Researcher: The target is a HipA N-terminal subdomain 1 domain-containing protein from Bacillota, possibly just one domain of it.

Its sequence is: MRIWAKAIKGGKIRKQFVYEKEGKVVYSQFFTYLSEICATLDVPTPVLLKTHIFNFAKFNHVNFLPRDFVESFPYDKLVLENIF

The starting design, a 75-residue minibinder, is: SAERAREVVIIGHALEAAFELKEVYLKEGEAAAEIGLNAFVEELRNTGKYSEKFLREMAKMAREIMEELMREEAQ

In silico complex, binder last:
Amino acid sequence: MRIWAKAIKGGKIRKQFVYEKEGKVVYSQFFTYLSEICATLDVPTPVLLKTHIFNFAKFNHVNFLPRDFVESFPYDKLVLENIF
Amino acid sequence: SAERAREVVIIGHALEAAFELKEVYLKEGEAAAEIGLNAFVEELRNTGKYSEKFLREMAKMAREIMEELMREEAQ
């Protein structure tokens, strides 16, 4: 599996990372993926909700907005895209 | 929080089950899909990581998701 993570500001990718693991996405492990991605990008880990996982599972795409972060998040959004 | 973390794990397992079981439902019918869900729940029970309450909630959510997916297929 591969997840393309992007921190966006002003419509431009400011940070990015392709997260890779063997096998398919395991949705029950999604917080682990998110935490490792955010550590690699050196950004805070957002609050993860059921709706975020559902959106990623159904649409292969999820946005985290500044309001999803407890700490200050200096970008417009963090985007995770399933690119298989 | 611990409550949020629990809910995230529940929906994760429910999504994993529902997507697989939708295909079983389409090919073999509702009774076969229910047998498949029970097998999925039994696999999780055998890990020893989840309470019976957790497993019931996960199974309920999996059925709800599968029914929604089936309604979309009918359109």

What does the binding site look like?

Modeller: It combines target loops, carrying V25 to S28 and V47 to L49, with a helical surface of K50, I53, F54, A57 and K58. The binder meets it mainly through helix 1, while E72 on its helix 3 forms a salt bridge with target K58. All structures and binding effects here are computed predictions, not experimental measurements.

Researcher: Call the best design so far the reference, with each step a swap made on it. Does G12->Y in the binder cost us anything in binding?

Modeller: No cost; predicted binding holds about level. G12, on helix 1, only grazes target Y27 and S28. Tyrosine instead rests against target F54, and the binder sits in a different pose. The ring may be accommodated by that repositioning, with no net benefit. The starting design remains the reference.

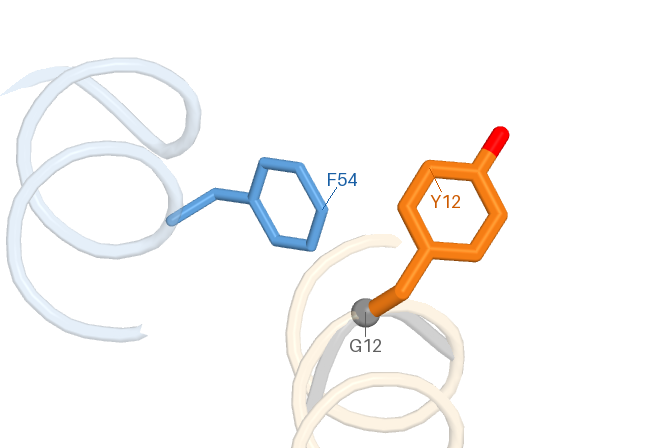
G12->Y near target F54, with the old binder laid onto the new pose, the old side chain in gray, the new one in orange and target residues in blue. Dashes in these pictures mark polar contacts in a single prediction; only those that persist from model to model count as bonds in the text.

Researcher: Could H13->F cost the binder some of its grip?

Modeller: Yes, the predicted grip loosens. H13, on helix 1, lies against target S28, and with phenylalanine the binder has no reliable placement. A purely hydrophobic ring may suit the serine less well than histidine's polar one.

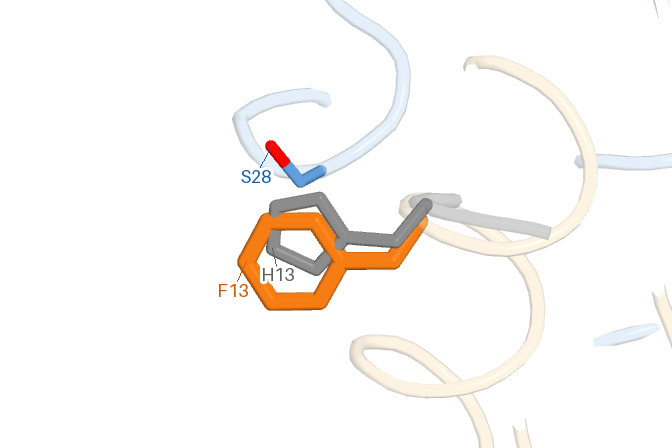
H13->F on the binder, with target S28.

Researcher: Estimate whether H13->N improves, impairs or maintains binding.

Modeller: It likely impairs it. Asparagine is polar, yet no dependable pose emerges to replace the one with histidine against target S28. Taken with phenylalanine, this suggests that neither a ring nor polarity alone is enough. H13 stays.

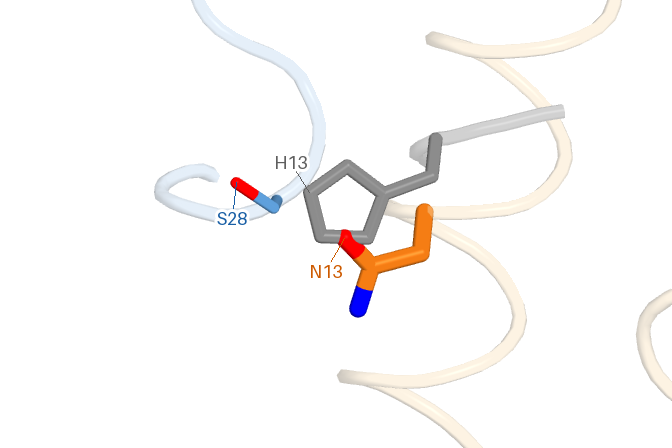
H13->N on the binder, with target S28.

Researcher: What is your verdict on E7->Y: a help, a hindrance or neither?

Modeller: A hindrance, by prediction. E7, on helix 1, leans on target K50, while the tyrosine variant cannot be placed with confidence. Removing a negative charge beside a lysine is a plausible cause. The reference keeps E7.

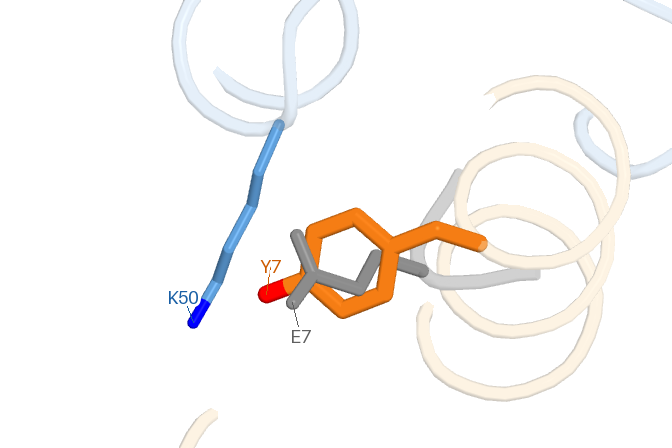
E7->Y on the binder, with target K50.

Researcher: Tighter or looser binding after V8->I?

Modeller: Neither, really, as modelled. V8, on helix 1, touches target L48 and I53, and the larger isoleucine also reaches L49 and K50. Binder E16 picks up target V26, but binder I11 loses target I53. The changes seem to cancel, and the swap is not kept.

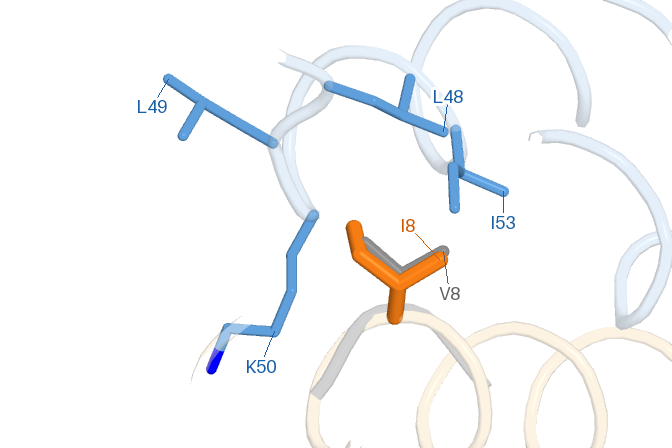
V8->I among target L48, L49, K50 and I53.

Researcher: Does E16->D cost us anything in binding?

Modeller: No, it brings a large predicted gain. E16, on helix 1, hydrogen-bonds to the backbone of target Y27 and S28 and to the S28 side chain, and it rests against Y27. Aspartate keeps all of this and adds contact with target V26, while binder V8 gains target L49. Being a methylene shorter, it may hold the same loop more closely, with less flexibility to give up. D16 goes into the reference.

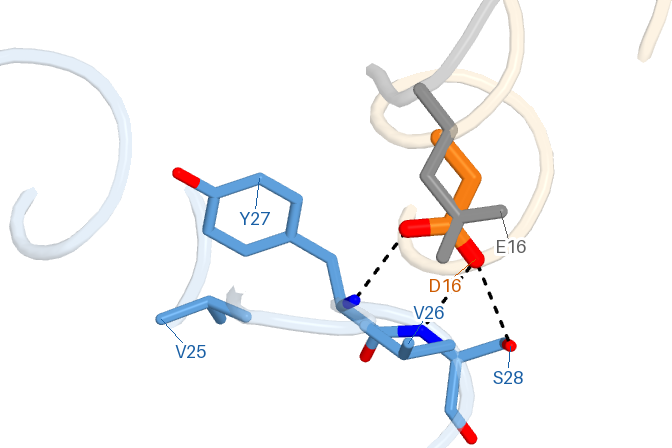
E16->D beside target V25, V26, Y27 and S28.

Researcher: Could D16->W cost the binder some of its grip?

Modeller: Yes, the computed grip loosens greatly, and no trustworthy pose remains. Tryptophan's side chain cannot accept hydrogen bonds from target Y27 and S28 as aspartate does, and it is probably too bulky for that spot. D16 stays.

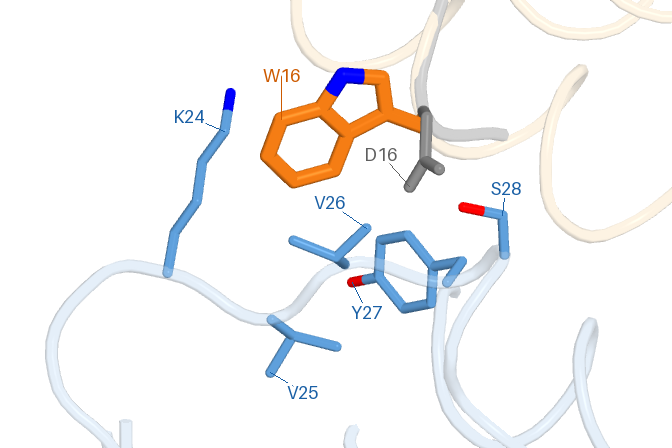
D16->W laid onto the earlier design's pose, with target residues K24 to S28.

Researcher: Estimate whether D16->Q improves, impairs or maintains binding.

Modeller: It likely impairs it severely. Glutamine still touches target Y27 and bonds to its backbone, but the bonds to S28 and the contact with V26 disappear. Binder R4 and V8 also lose target L49, and binder I11 loses target F54. Across the variants here, the loop appears to prefer a side chain that is both short and negatively charged, so the reference keeps aspartate.

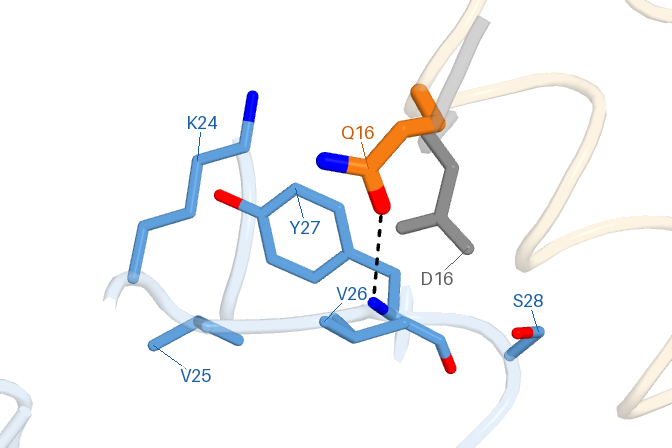
D16->Q beside target residues K24 to S28.

Researcher: Your verdict on I11->A: a help, a hindrance or neither?

Modeller: A predicted help. I11, on helix 1, contacts target K50, I53 and F54, and alanine retains only F54. Binder M61, on helix 3, now reaches that same phenylalanine, although binder R4 loses target V47 and the salt bridge from binder E72 to target K58 breaks. A smaller side chain may let F54 settle between the binder's helices. A11 joins D16 in the reference.

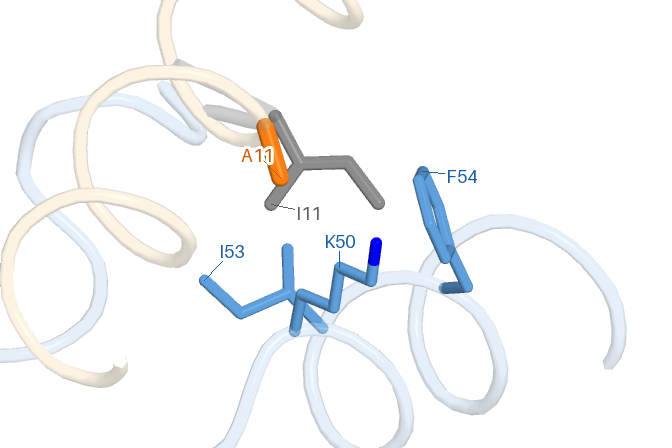
I11->A facing target K50, I53 and F54.

Researcher: Tighter or looser after L15->W?

Modeller: Tighter, in the prediction. L15, on helix 1, sits against target Y27, I53, F54 and A57. Tryptophan trades I53 for K58 and keeps the rest. Binder R4 regains target V47, and binder A11 meets target I53. The broad indole plausibly covers this aromatic and aliphatic patch better, including the hydrocarbon part of the lysine. W15 is carried forward.

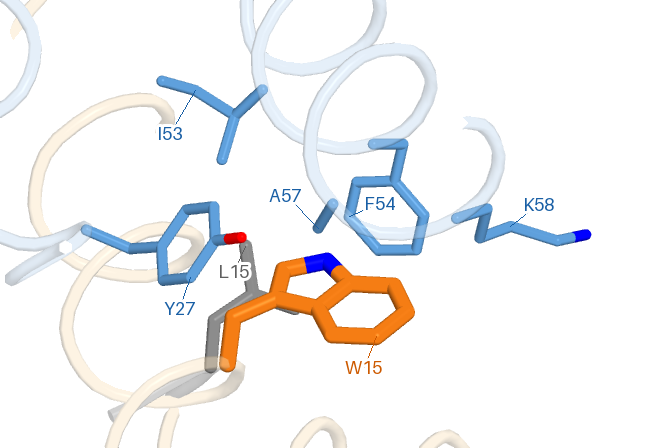
L15->W among target Y27, I53, F54, A57 and K58.

Researcher: Does A59->R cost us anything?

Modeller: No cost; binding is expected to hold. Position 59 is on binder helix 3, and neither alanine nor arginine makes lasting contact with the target, which probably explains the indifference. The reference is unchanged.

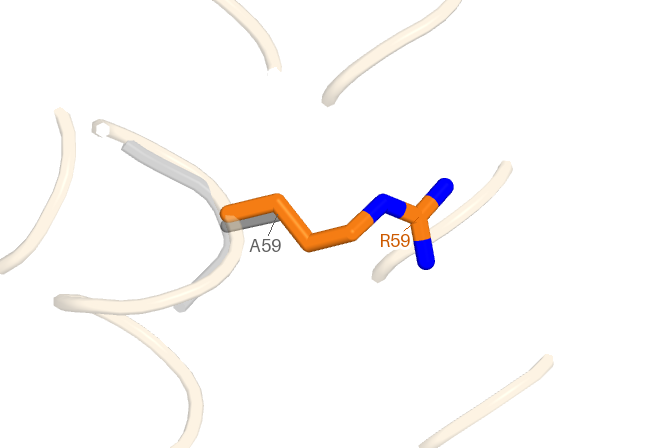
A59->R, with no target residue close enough to be drawn.

Researcher: Could A11->L cost the binder some of its grip?

Modeller: Yes, the modelled grip loosens sharply. In the current reference, A11 touches target K50, I53 and F54. Leucine loses F54, as do binder M61 and I65, and binder R4 loses target V47. Binder E7 and V8 gain contact with target K50, including a salt bridge from E7, but that does not compensate. As with isoleucine, bulk here seems to keep helix 3 away from F54. A11 stays.

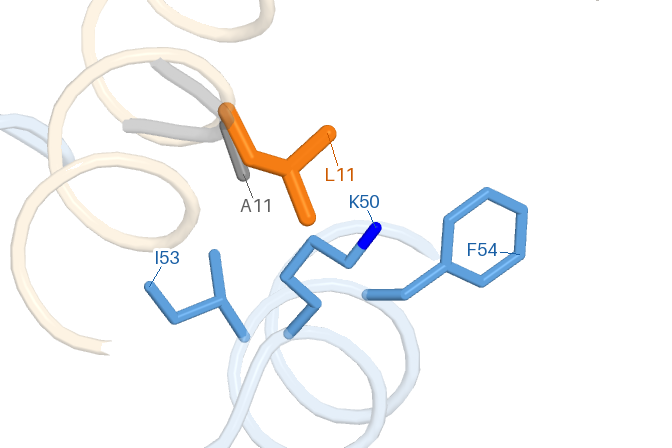
A11->L facing target K50, I53 and F54.

Researcher: Estimate whether V9->L improves, impairs or maintains binding.

Modeller: It likely maintains it. V9 is on helix 1 but has no persistent target contact, and leucine merely brushes target S28. The position appears peripheral, and valine remains.

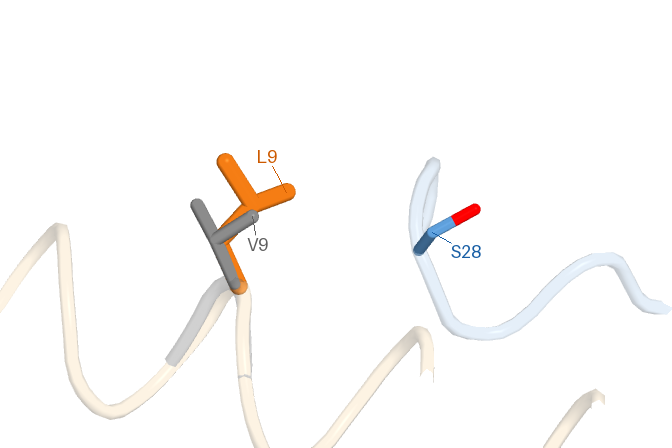
V9->L on the binder, with target S28.

Researcher: Is I35->R a help, a hindrance or neither?

Modeller: Neither, really, for predicted binding. On binder helix 2, neither isoleucine nor arginine engages the target consistently, so the added charge presumably has little effect on the interface. The swap is not carried forward.

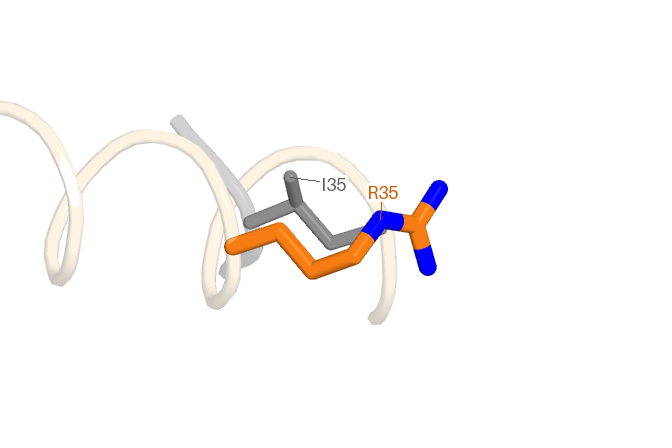
I35->R, with no target residue near enough to be shown.

Researcher: Tighter or looser after G12->H?

Modeller: Much looser, as computed. G12 now lightly skims target Y27, S28 and I53, and histidine leaves the binder without a convincing pose. Glycine probably allows helix 1 to approach where a ring would crowd it. Tyrosine is tolerated in the starting design, but with a different pose, and the contacts do not explain why histidine finds no such alternative. G12 stays.

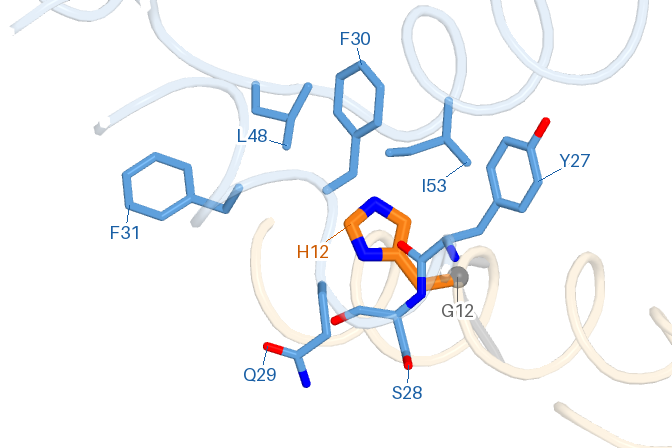
G12->H laid onto the earlier design's pose, with target residues Y27 to F31, L48 and I53.

Researcher: Does M61->F cost us anything in binding?

Modeller: Yes, some predicted binding is lost. M61 reaches target F54 from helix 3, whereas phenylalanine makes no sustained target contact. Binder A11 loses target I53 and F54, and binder I65 loses F54 too, although binder E72 regains its salt bridge with target K58. Flexible methionine may fit beside F54 where a rigid ring cannot. The reference keeps M61.

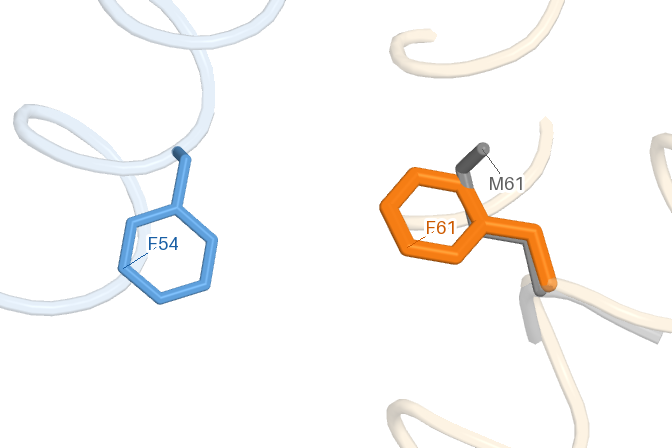
M61->F on the binder, with target F54.

Researcher: Could A11->R cost the binder some of its grip?

Modeller: Yes, the predicted grip becomes far looser. Alanine fits against target K50, I53 and F54, while the arginine variant has no reliable placement. Its size fits the pattern seen with isoleucine and leucine, and positive charge near K50 may add repulsion. A11 is retained.

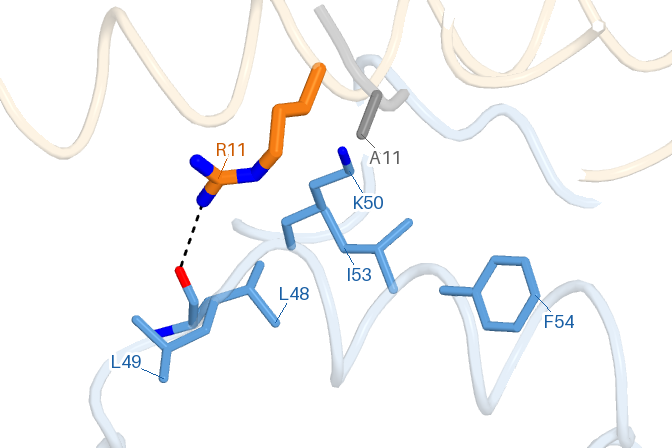
A11->R with target L48, L49, K50, I53 and F54.

Researcher: Which design comes out best overall?

Modeller: The one carrying E16->D, I11->A and L15->W. It is predicted to bind far better than the start, and its interface is modelled with confidence.

Its sequence is: SAERAREVVIAGHAWDAAFELKEVYLKEGEAAAEIGLNAFVEELRNTGKYSEKFLREMAKMAREIMEELMREEAQ

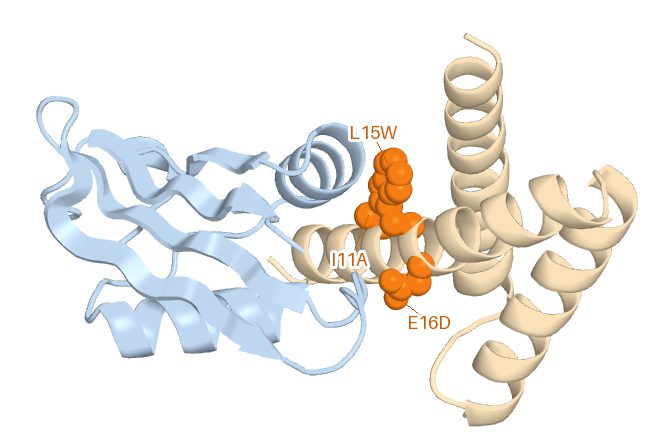
The whole final complex, with the target in pale blue, the binder in pale orange and the side chains that differ from the start as orange spheres.

Researcher: What does this target want from a binder?

Modeller: The predictions favor a short acidic side chain, aspartate, at binder position 16 to hydrogen-bond with the target loop at Y27 and S28. Beside it, they favor a broad aromatic at 15 to cover target Y27, F54, A57 and K58. They also favor a small residue at 11, apparently so that binder M61 and I65 can close in on target F54.

Around this core, binder R4 and V8 meet the target's V47 to L49 loop, with isoleucine about as good as valine at 8. Binder H13 meets target S28, and binder F19 meets target Y27 and A57. The swaps at binder positions 9, 35 and 59 make little predicted difference.

On the binder, the predictions argue against bulk at 11, histidine at 12, glutamine or tryptophan at 16, phenylalanine or asparagine at 13, tyrosine at 7 and phenylalanine at 61. They also disfavor giving up the packing around target F54 in exchange for a salt bridge to target K50 or K58.